# An antibody Fv against a Rhizobium BON domain

A tryptophan sits in a loop just past a helix of the target, a BON domain-containing protein from Rhizobium. Its broad indole ring is the landmark of the site engaged by our binder, an antibody Fv.

Target sequence: MKFGPDNYNHEERCSQGHSSASTIATIEAALSADPEIDSSAIEIRMLGPVVLLEGFITKAVDRDKAISLAAMIVGWENVHDRMLSRFPTQ

Starting Fv: VH: QVQLVQSGAEVKKPGASVKVSCKASGYTFTQYNIHWVRQAPGQGLEWMGTIILYNGNTNYAQKFQGRVSMTRDTSTSTVYMELSSLRYEDTAVYYCARPNVTRSSSGYYKGTVALYYWGQGTLVTVSS VL: QSVLTQPASVSGSPGQSITISCTGTSSDVEAYDFVSWYQQHPGKAPKLMIYEASKRASGVSSRFSGSKSGNTASLTISGLQAEDEADYYCFSVASDNSFVFGGGTKLTVL

This is the structural model for those sequences.
């Protein structure tokens, strides 16, 4: 089975693993919940267990915050930062 | 200095369970995941699963789903791998291993996925 | 299921260069940015040699180099020496939130 559901029929917090869709949703929720982060242009993609943070940030501090939020969910070694800086009004 | 020190060799009968420990030192225990990898005699390396030490969540290779349990005790900086319903083919050396992170040229964290640090291995023999 | 295929064995003479291949089944070439290579001598734990396809781990000789092209990663050992005789494994991410090792390659130095 290549893309069937993982071992969980619904997303829940337990000691077992999570699906890629659940991981993305959890990170997106964490980013959206922080009012100090402009996460509107941040894109999240999974490559196996690795979280790829892509898209754009408009403040340098948002980079570290986004990385930290993702790392709390998947581990620091599984976060890859590919975000580009985009300054407003250019 | 990062060290991963595993428990000693075990001999088990078919149908039993084994619990191997891996004690970590030299770094902040919860900052890195721990992988378990095994190697049957004369065979290659086989990834069994990962435990995310920050939250205790696990990802297991499909082959071991239902038979493996990985847990941690943050107070002793120790990870455990328990394999149940043992079979003769579970005879192997079991390793714990830790990945690492680097910084990009701009100074931001970048995960490497690679397994930088390895325990010494624990031989588990399943025999009648 | 992701699979990484390595030749079962390779051999070379002292001073020569040899290359060990690691071919995956995914057309997403980004998966191979994460390939790492391990050397294992008999009775020892594996030792990381190459990470992120081409970067040498700390303390690893410059005789070891890694590369990738398409769905194939390669480990090249130049200036082959007797102590390079060992088993070599590639390792990378797999679909379904998992990781996978290649089957291993026994390098013999003749």
């Amino acid at each position: 089975m290549k893309f069937g559901p993982d071992n969980y029929n619904h997303e829940e917090r337990c000691s077992q693993g999570h699906s890629s869709a659940s991981t993305i949703a959890t990170i997106e929720a964490a980013l959206s919940a922080d009012p100090e982060i402009d996460s509107s242009a941040i894109e999240i993609r999974m490559l196996g267990p690795v979280v790829l943070l892509e898209g754009f940030i408009t403040k340098a501090v948002d980079r570290d915050k986004a990385i930290s939020l993702a790392a709390m969910i998947v581990g620091w070694e599984n976060v890859h930062d590919r975000m580009l800086s985009r300054f407003p009004t250019q | 200095q990062v060290q991963l020190v595993q428990s000693g060799a075990e001999v088990k009968k078919p149908g039993a369970s084994v619990k191997v420990s891996c004690k970590a030192s030299g770094y902040t225990f919860t900052q890195y995941n721990i992988h378990w990898v095994r190697q049957a005699p004369g065979q290659g390396l086989e990834w069994m699963g990962t435990i995310i030490l920050y939250n205790g969540n696990t990802n297991y290779a499909q082959k071991f789903q239902g038979r493996v349990s990985m847990t941690r005790d943050t107070s002793t900086s120790t990870v455990y791998m328990e394999l149940s319903s043992l079979r003769y083919e579970d005879t192997a050396v079991y390793y714990c291993a830790r990945p690492n992170v680097t910084r990009s040229s701009s100074g931001y964290y970048k995960g490497t996925v690679a397994l930088y640090y390895w325990g010494q291995g624990t031989l588990v023999t399943v025999s009648s | 299921q992701s699979v990484l295929t390595q030749p079962a064995s390779v051999s070379g003479s002292p001073g020569q260069s040899i290359t060990i291949s690691c071919t995956g089944t995914s057309s997403d070439v980004e998966a191979y940015d994460f390939v790492s290579w391990y050397q294992q001598h008999p009775g020892k734990a594996p030792k990381l040699m190459i990470y992120e396809a081409s970067k040498r781990a700390s303390g690893v000789s410059s005789r070891f180099s890694g590369s990738k092209s398409g769905n194939t990663a390669s480990l090249t050992i130049s200036g082959l020496q007797a102590e390079d005789e060992a088993d070599y494994y590639c390792f990378s991410v797999a679909s379904d939130n998992s990781f996978v090792f290649g089957g291993g390659t026994k390098l013999t130095v003749l």

All structures and binding effects here are computed estimates, and none has been tested by experiment. Numbering is sequential along each chain, not by an antibody scheme. Binder residues are marked VH or VL, and unmarked residues belong to the target. Each variant is compared with the parent sequence, the best design up to that point.

## CDR-H3 and the backbone near H80

In this model, changing G to L at VH position 111 appears to leave the binder worse at binding the target. In the parent, this glycine uses its backbone to hydrogen-bond with H80 and the main chain of V79. With leucine, the complex cannot be placed reliably, so there are no new contacts to interpret. Such a close backbone approach may leave no room for a side chain. Glycine stays.

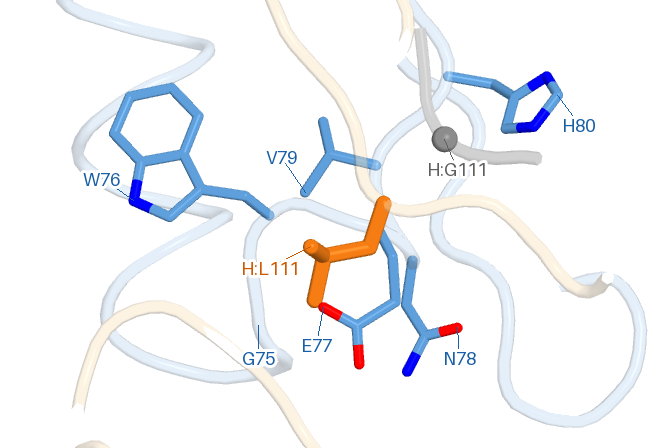
G to L at VH position 111, overlaid on the parent's pose near V79 and H80, with the old residue gray, the new side chain orange and target residues blue. The close-ups each come from a single predicted structure, whose polar contacts are dashed; the discussion ignores those that don't recur across predictions.

## CDR-L3 and the H18 region

Introducing N to H at VL position 97 increases the predicted affinity. The asparagine in this CDR-L3 position hydrogen-bonds to S20. Histidine bonds to the backbone of H18, S19 and S20 and also rests against H18 and S19. Its ring offers both polar nitrogens and a flat surface, which probably lets it engage more of this polar stretch. This variant becomes the parent sequence.

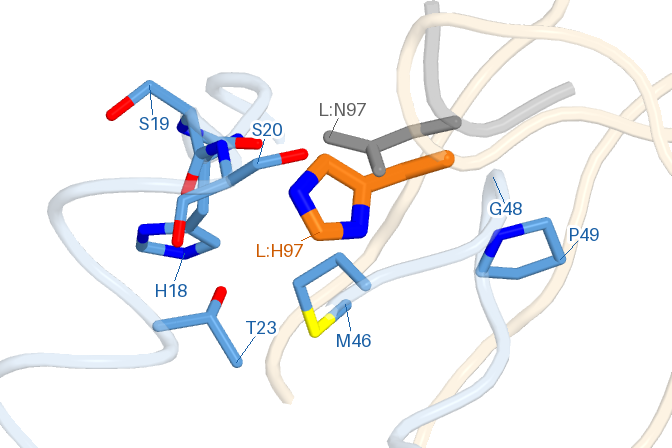
N to H at VL position 97, with H18, S19, S20 and T23 among the surrounding target residues.

## CDR-H2 and V74

With I to M at VH position 52, predicted binding suffers. Isoleucine in CDR-H2 sits against V74, at the end of a target helix, whereas the more flexible methionine only grazes I73 and V74. Elsewhere, VH Q31 loses contact with W76, VH Y109 with I67, and VH G111 its hydrogen bond to H80. In this parent, methionine seems to seat VH less snugly, and the change is not kept.

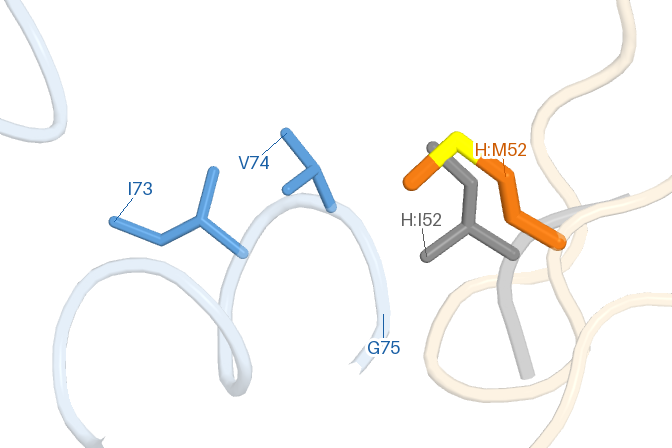
I to M at VH position 52, beside I73, V74 and G75.

## CDR-L3 at P49 and N78

Engineered into the parent sequence, F to Y at VL position 99 is predicted to tighten binding. Both rings lie against P49, a favorable pairing for an aromatic side chain and a proline, but tyrosine's hydroxyl adds a hydrogen bond to N78. That bond plausibly outweighs the loss of VH contacts with W76, I67 and H80. Tyrosine is carried forward.

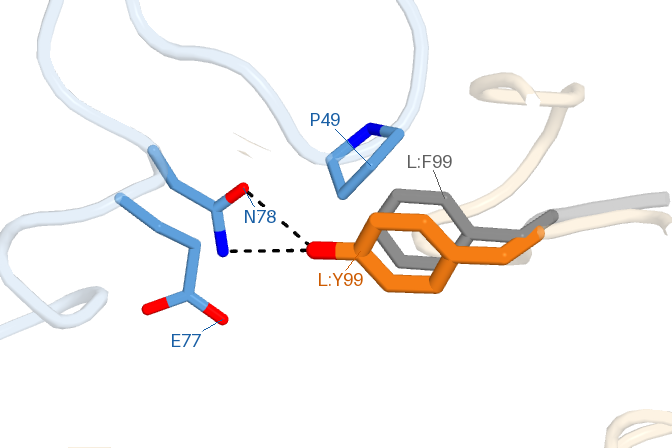
F to Y at VL position 99, with P49, E77 and N78.

## The edges of the VH footprint

Together, Y to L at VH position 32 and T to Q at VH position 58 appear to make the modeled Fv a better binder. In CDR-H1, the tyrosine has no stable target contact, and leucine merely brushes G75 and E77. In CDR-H2, the threonine skims Q16 and G17, while the glutamine residue makes a backbone hydrogen bond with H18.

The neighbors of position 32 also gain: VH Q31 now meets M72 and pairs backbones with W76, and VH N33 gains a backbone hydrogen bond to E77. CDR-H1 may be settling closer to the target, but neither change can be credited separately. Both enter the parent sequence.

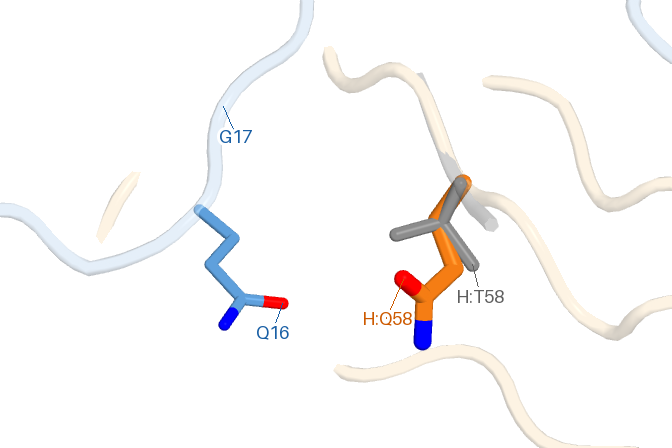
T to Q at VH position 58, near Q16 and G17.

## VL contacts around P49 and R82

Introducing D to L at VL position 33 along with Y to R at VL position 99 sharply decreases the predicted affinity. Position 33, in CDR-L1, only grazes R82 with either residue. Arginine at 99 keeps the P49 contact and the N78 hydrogen bond, yet the pose shifts. VH N33 loses its backbone bond to E77 and VL H97 its bond to T23, although other contacts form, including VH H35 with E77.

Arginine may be a poor substitute for a rigid ring, or removing a negative charge near R82 may be costly. The pair cannot separate these ideas, and both changes are dropped.

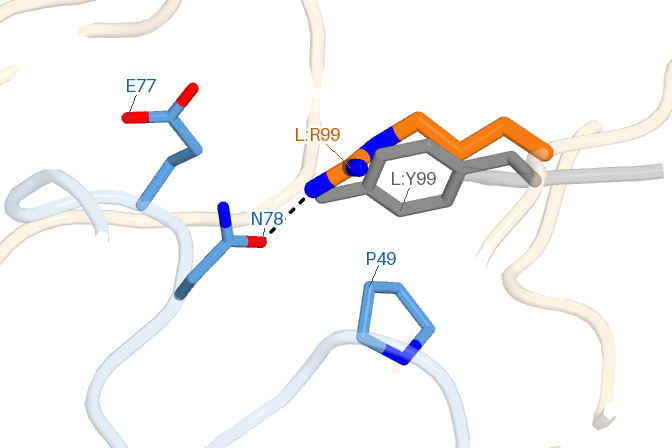
Y to R at VL position 99, with P49, E77 and N78.

For Y to I at VL position 99 alone, modeled binding suffers badly. Isoleucine still touches P49 but cannot hydrogen-bond to N78. The pose shifts again, and CDR-H1 loses its M72 contact through VH Q31 and its backbone bonds to W76 and E77. This suggests that the tyrosine helps position the whole Fv, so it stays.

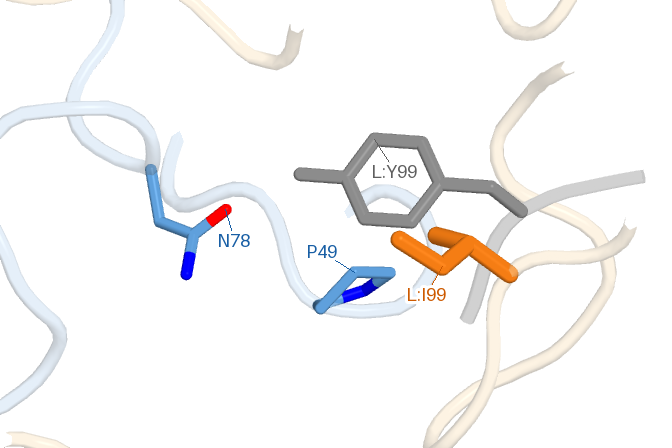
Y to I at VL position 99, with P49 and N78.

## VH beside E77

Built into the parent sequence, L back to Y at VH position 32 with P to Q at VH position 99 is predicted to loosen binding greatly. In the parent, the leucine lightly touches G75 and E77, and the proline, at the base of CDR-H3, presses against E77. The variant yields no trustworthy pose. Losing proline's backbone constraint could unsettle the loop, but the two changes are confounded. Neither is kept.

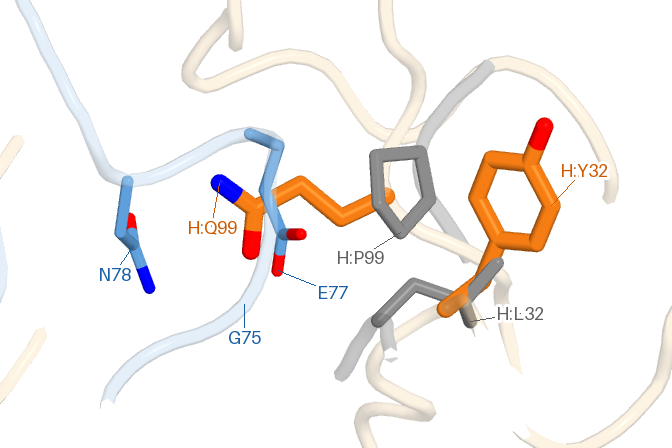
P to Q at VH position 99 and L to Y at VH position 32, overlaid on the parent's pose near G75, E77 and N78.

## The L47 to P49 turn

In the model, V to W at VL position 93 leaves the binder much worse at binding the target. Valine in CDR-L3 contacts P49, and tryptophan spreads across L47, G48 and P49. Meanwhile, VL H97 loses P49 and VH V101 loses W76. The large ring probably gains its surface by displacing useful neighbors, so a wider contact need not be a better fit. Valine stays.

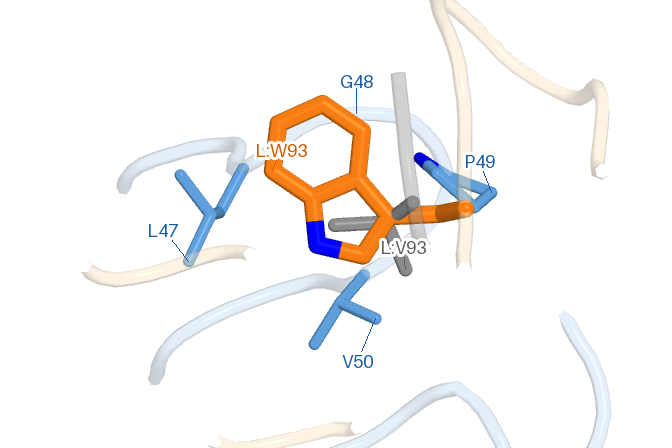
V to W at VL position 93, against L47, G48, P49 and V50.

Introducing Y to L at VL position 99 greatly decreases the computed affinity. Leucine keeps P49 but gives up the N78 bond. VL H97 also loses S19 and T23, and VH V101 loses W76, which a new salt bridge between VL D33 and R82 apparently cannot offset. As with isoleucine, hydrophobic contact alone seems insufficient, and tyrosine is retained.

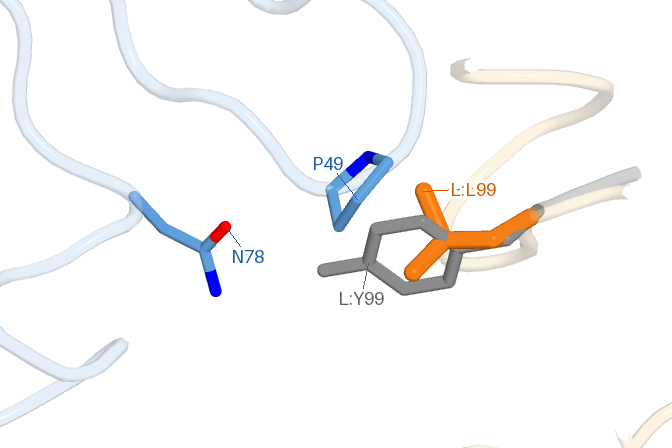
Y to L at VL position 99, with P49 and N78.

## CDR-H1 at W76 and CDR-L1 at the arginines

With Q to F at VH position 31 and E to G at VL position 30, predicted binding suffers heavily. Phenylalanine keeps the backbone pairing with W76 and lies against A71, M72 and W76, but lacks glutamine's hydrogen bond to the M72 backbone. Glycine gives up glutamate's salt bridges to R45 and R82 and its contact with L47, while also removing a like-charge approach to E54. VL Y32 picks up contacts with L47 and G48.

The lost salt bridges are a plausible cause, though neither change is tried alone. The parent sequence stands.

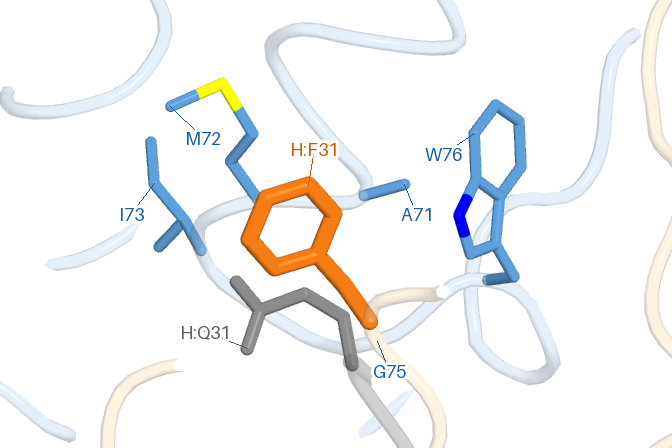
Q to F at VH position 31, with A71, M72 and W76 among the nearby target residues.

## The CDR3 loops at E77 and G48

Engineered into the parent sequence, P to V at VH position 99 is expected to loosen binding considerably. Valine contacts E77 just as proline does, so the local contact does not explain the result. Farther away, VH V101 loses W76 and VL H97 trades T23 for S20, while VH S106 gains a hydrogen bond to D64. Proline may matter chiefly for shaping CDR-H3, which would also fit the glutamine variant. It is retained.

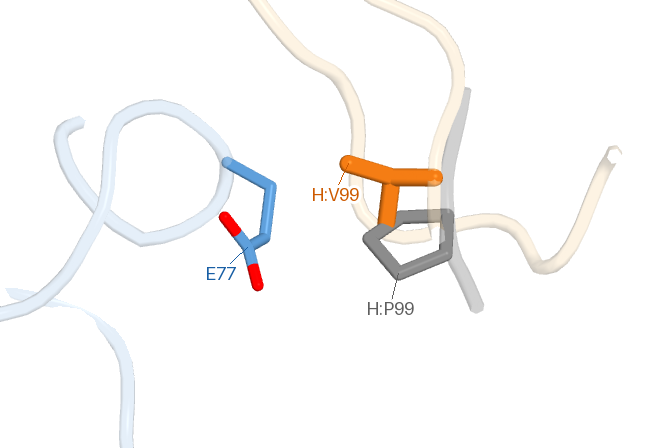
P to V at VH position 99, next to E77.

In this model, S to G at VL position 95 appears to leave binding about the same. Either residue makes only glancing contact with G48, so the serine hydroxyl probably contributes little. The parent keeps serine.

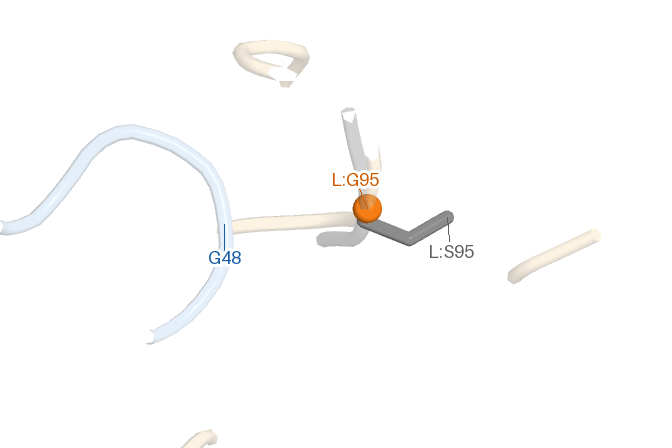
S to G at VL position 95, near G48.

## VH around V74

Introducing N to R at VH position 33 steeply decreases the predicted affinity. This CDR-H1 asparagine hydrogen-bonds to the V74 backbone and bonds to E77 through both side chain and backbone. Arginine might seem a natural partner for a glutamate, but the variant has no dependable pose. It is probably too long for a site that suits a compact amide. Asparagine stays.

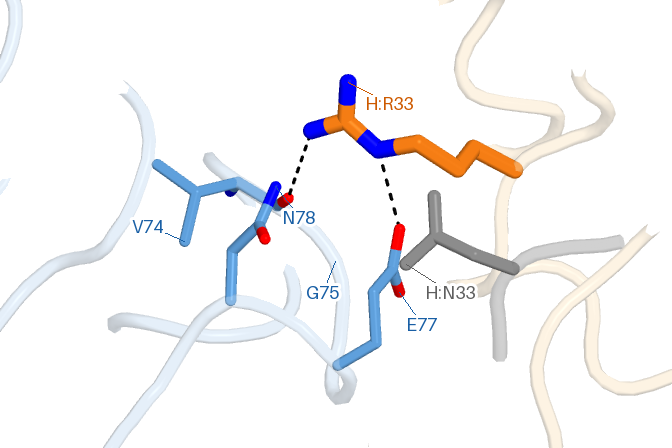
N to R at VH position 33, overlaid near V74, G75, E77 and N78.

When I to M at VH position 52 is tried in the current parent, predicted binding improves. Methionine now lies against V74 as isoleucine does. Around it, VH F29 and VH Q31 gain contact with W76, and VH N55 hydrogen-bonds to the I73 backbone.

The same change fared worse before VL Y99, VH L32 and VH Q58 were present. Those residues may position VH so that methionine fits, a reminder that a change's effect depends on its background. This variant becomes the parent sequence.

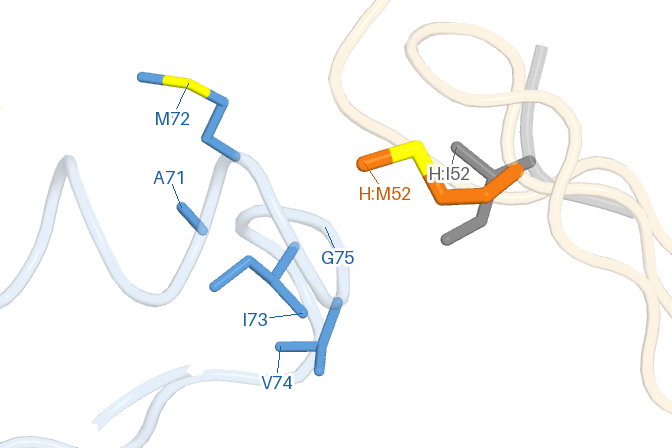
I to M at VH position 52, beside the target stretch from A71 to G75.

## CDR-L3 between H18 and T23

Built into the parent sequence, H to E at VL position 97 roughly preserves predicted binding. By now, histidine bonds to T23 and the H18 backbone and touches H18, S19, M46 and P49. Glutamate hydrogen-bonds to H18 and T23 and retains M46 and P49. Reach and hydrogen bonding seem to matter more here than a ring. Histidine is kept.

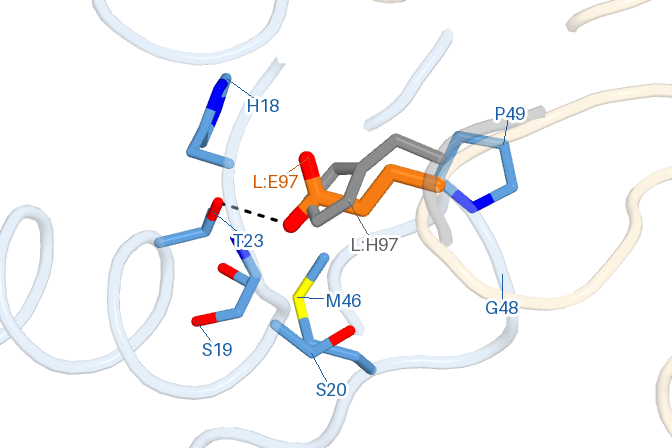
H to E at VL position 97, with H18, T23, M46 and P49 among the surrounding target residues.

## What the target asks of a binder

The best design carries L32, M52 and Q58 in VH, and H97 and Y99 in VL. It is predicted to bind far better than the starting Fv, with a confidently modeled interface.

Final Fv: VH: QVQLVQSGAEVKKPGASVKVSCKASGYTFTQLNIHWVRQAPGQGLEWMGTIMLYNGNQNYAQKFQGRVSMTRDTSTSTVYMELSSLRYEDTAVYYCARPNVTRSSSGYYKGTVALYYWGQGTLVTVSS VL: QSVLTQPASVSGSPGQSITISCTGTSSDVEAYDFVSWYQQHPGKAPKLMIYEASKRASGVSSRFSGSKSGNTASLTISGLQAEDEADYYCFSVASDHSYVFGGGTKLTVL

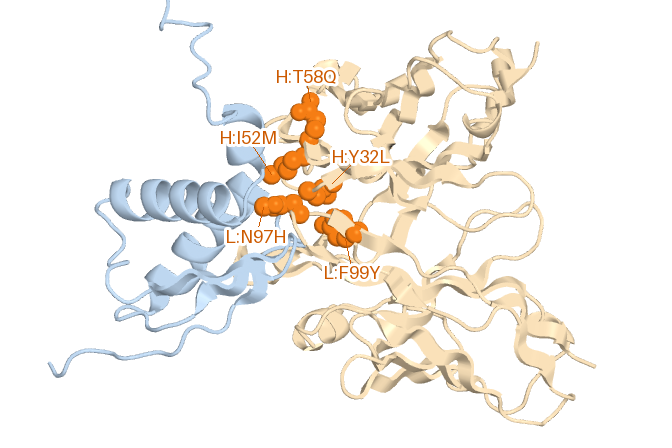
The final complex, with the target pale blue, the binder pale orange and side chains that differ from the start shown as orange spheres.

The predictions favor a binder that surrounds W76, here with VH F29, Q31, V101, Y108 and Y109, and meets the V74 backbone and E77 with a compact amide at VH 33. They favor proline at VH 99, glycine at VH 111, and a hydrophobic residue against V74 at VH 52, where the choice between methionine and isoleucine depends on the background.

In VL, they favor tyrosine at 99 to span P49 and N78, a small hydrophobic residue at 93, and histidine or glutamate at 97 to reach H18 and T23. VL F34 covers L47, V50 and H80. Keeping an acid at VL 30 for R45 and R82 looks prudent, although its role is not isolated.

The models argue against added bulk at VH 33, VH 111 and VL 93, against aliphatic replacements for VL Y99, and against giving up VH P99, even when the substitute keeps the local contact.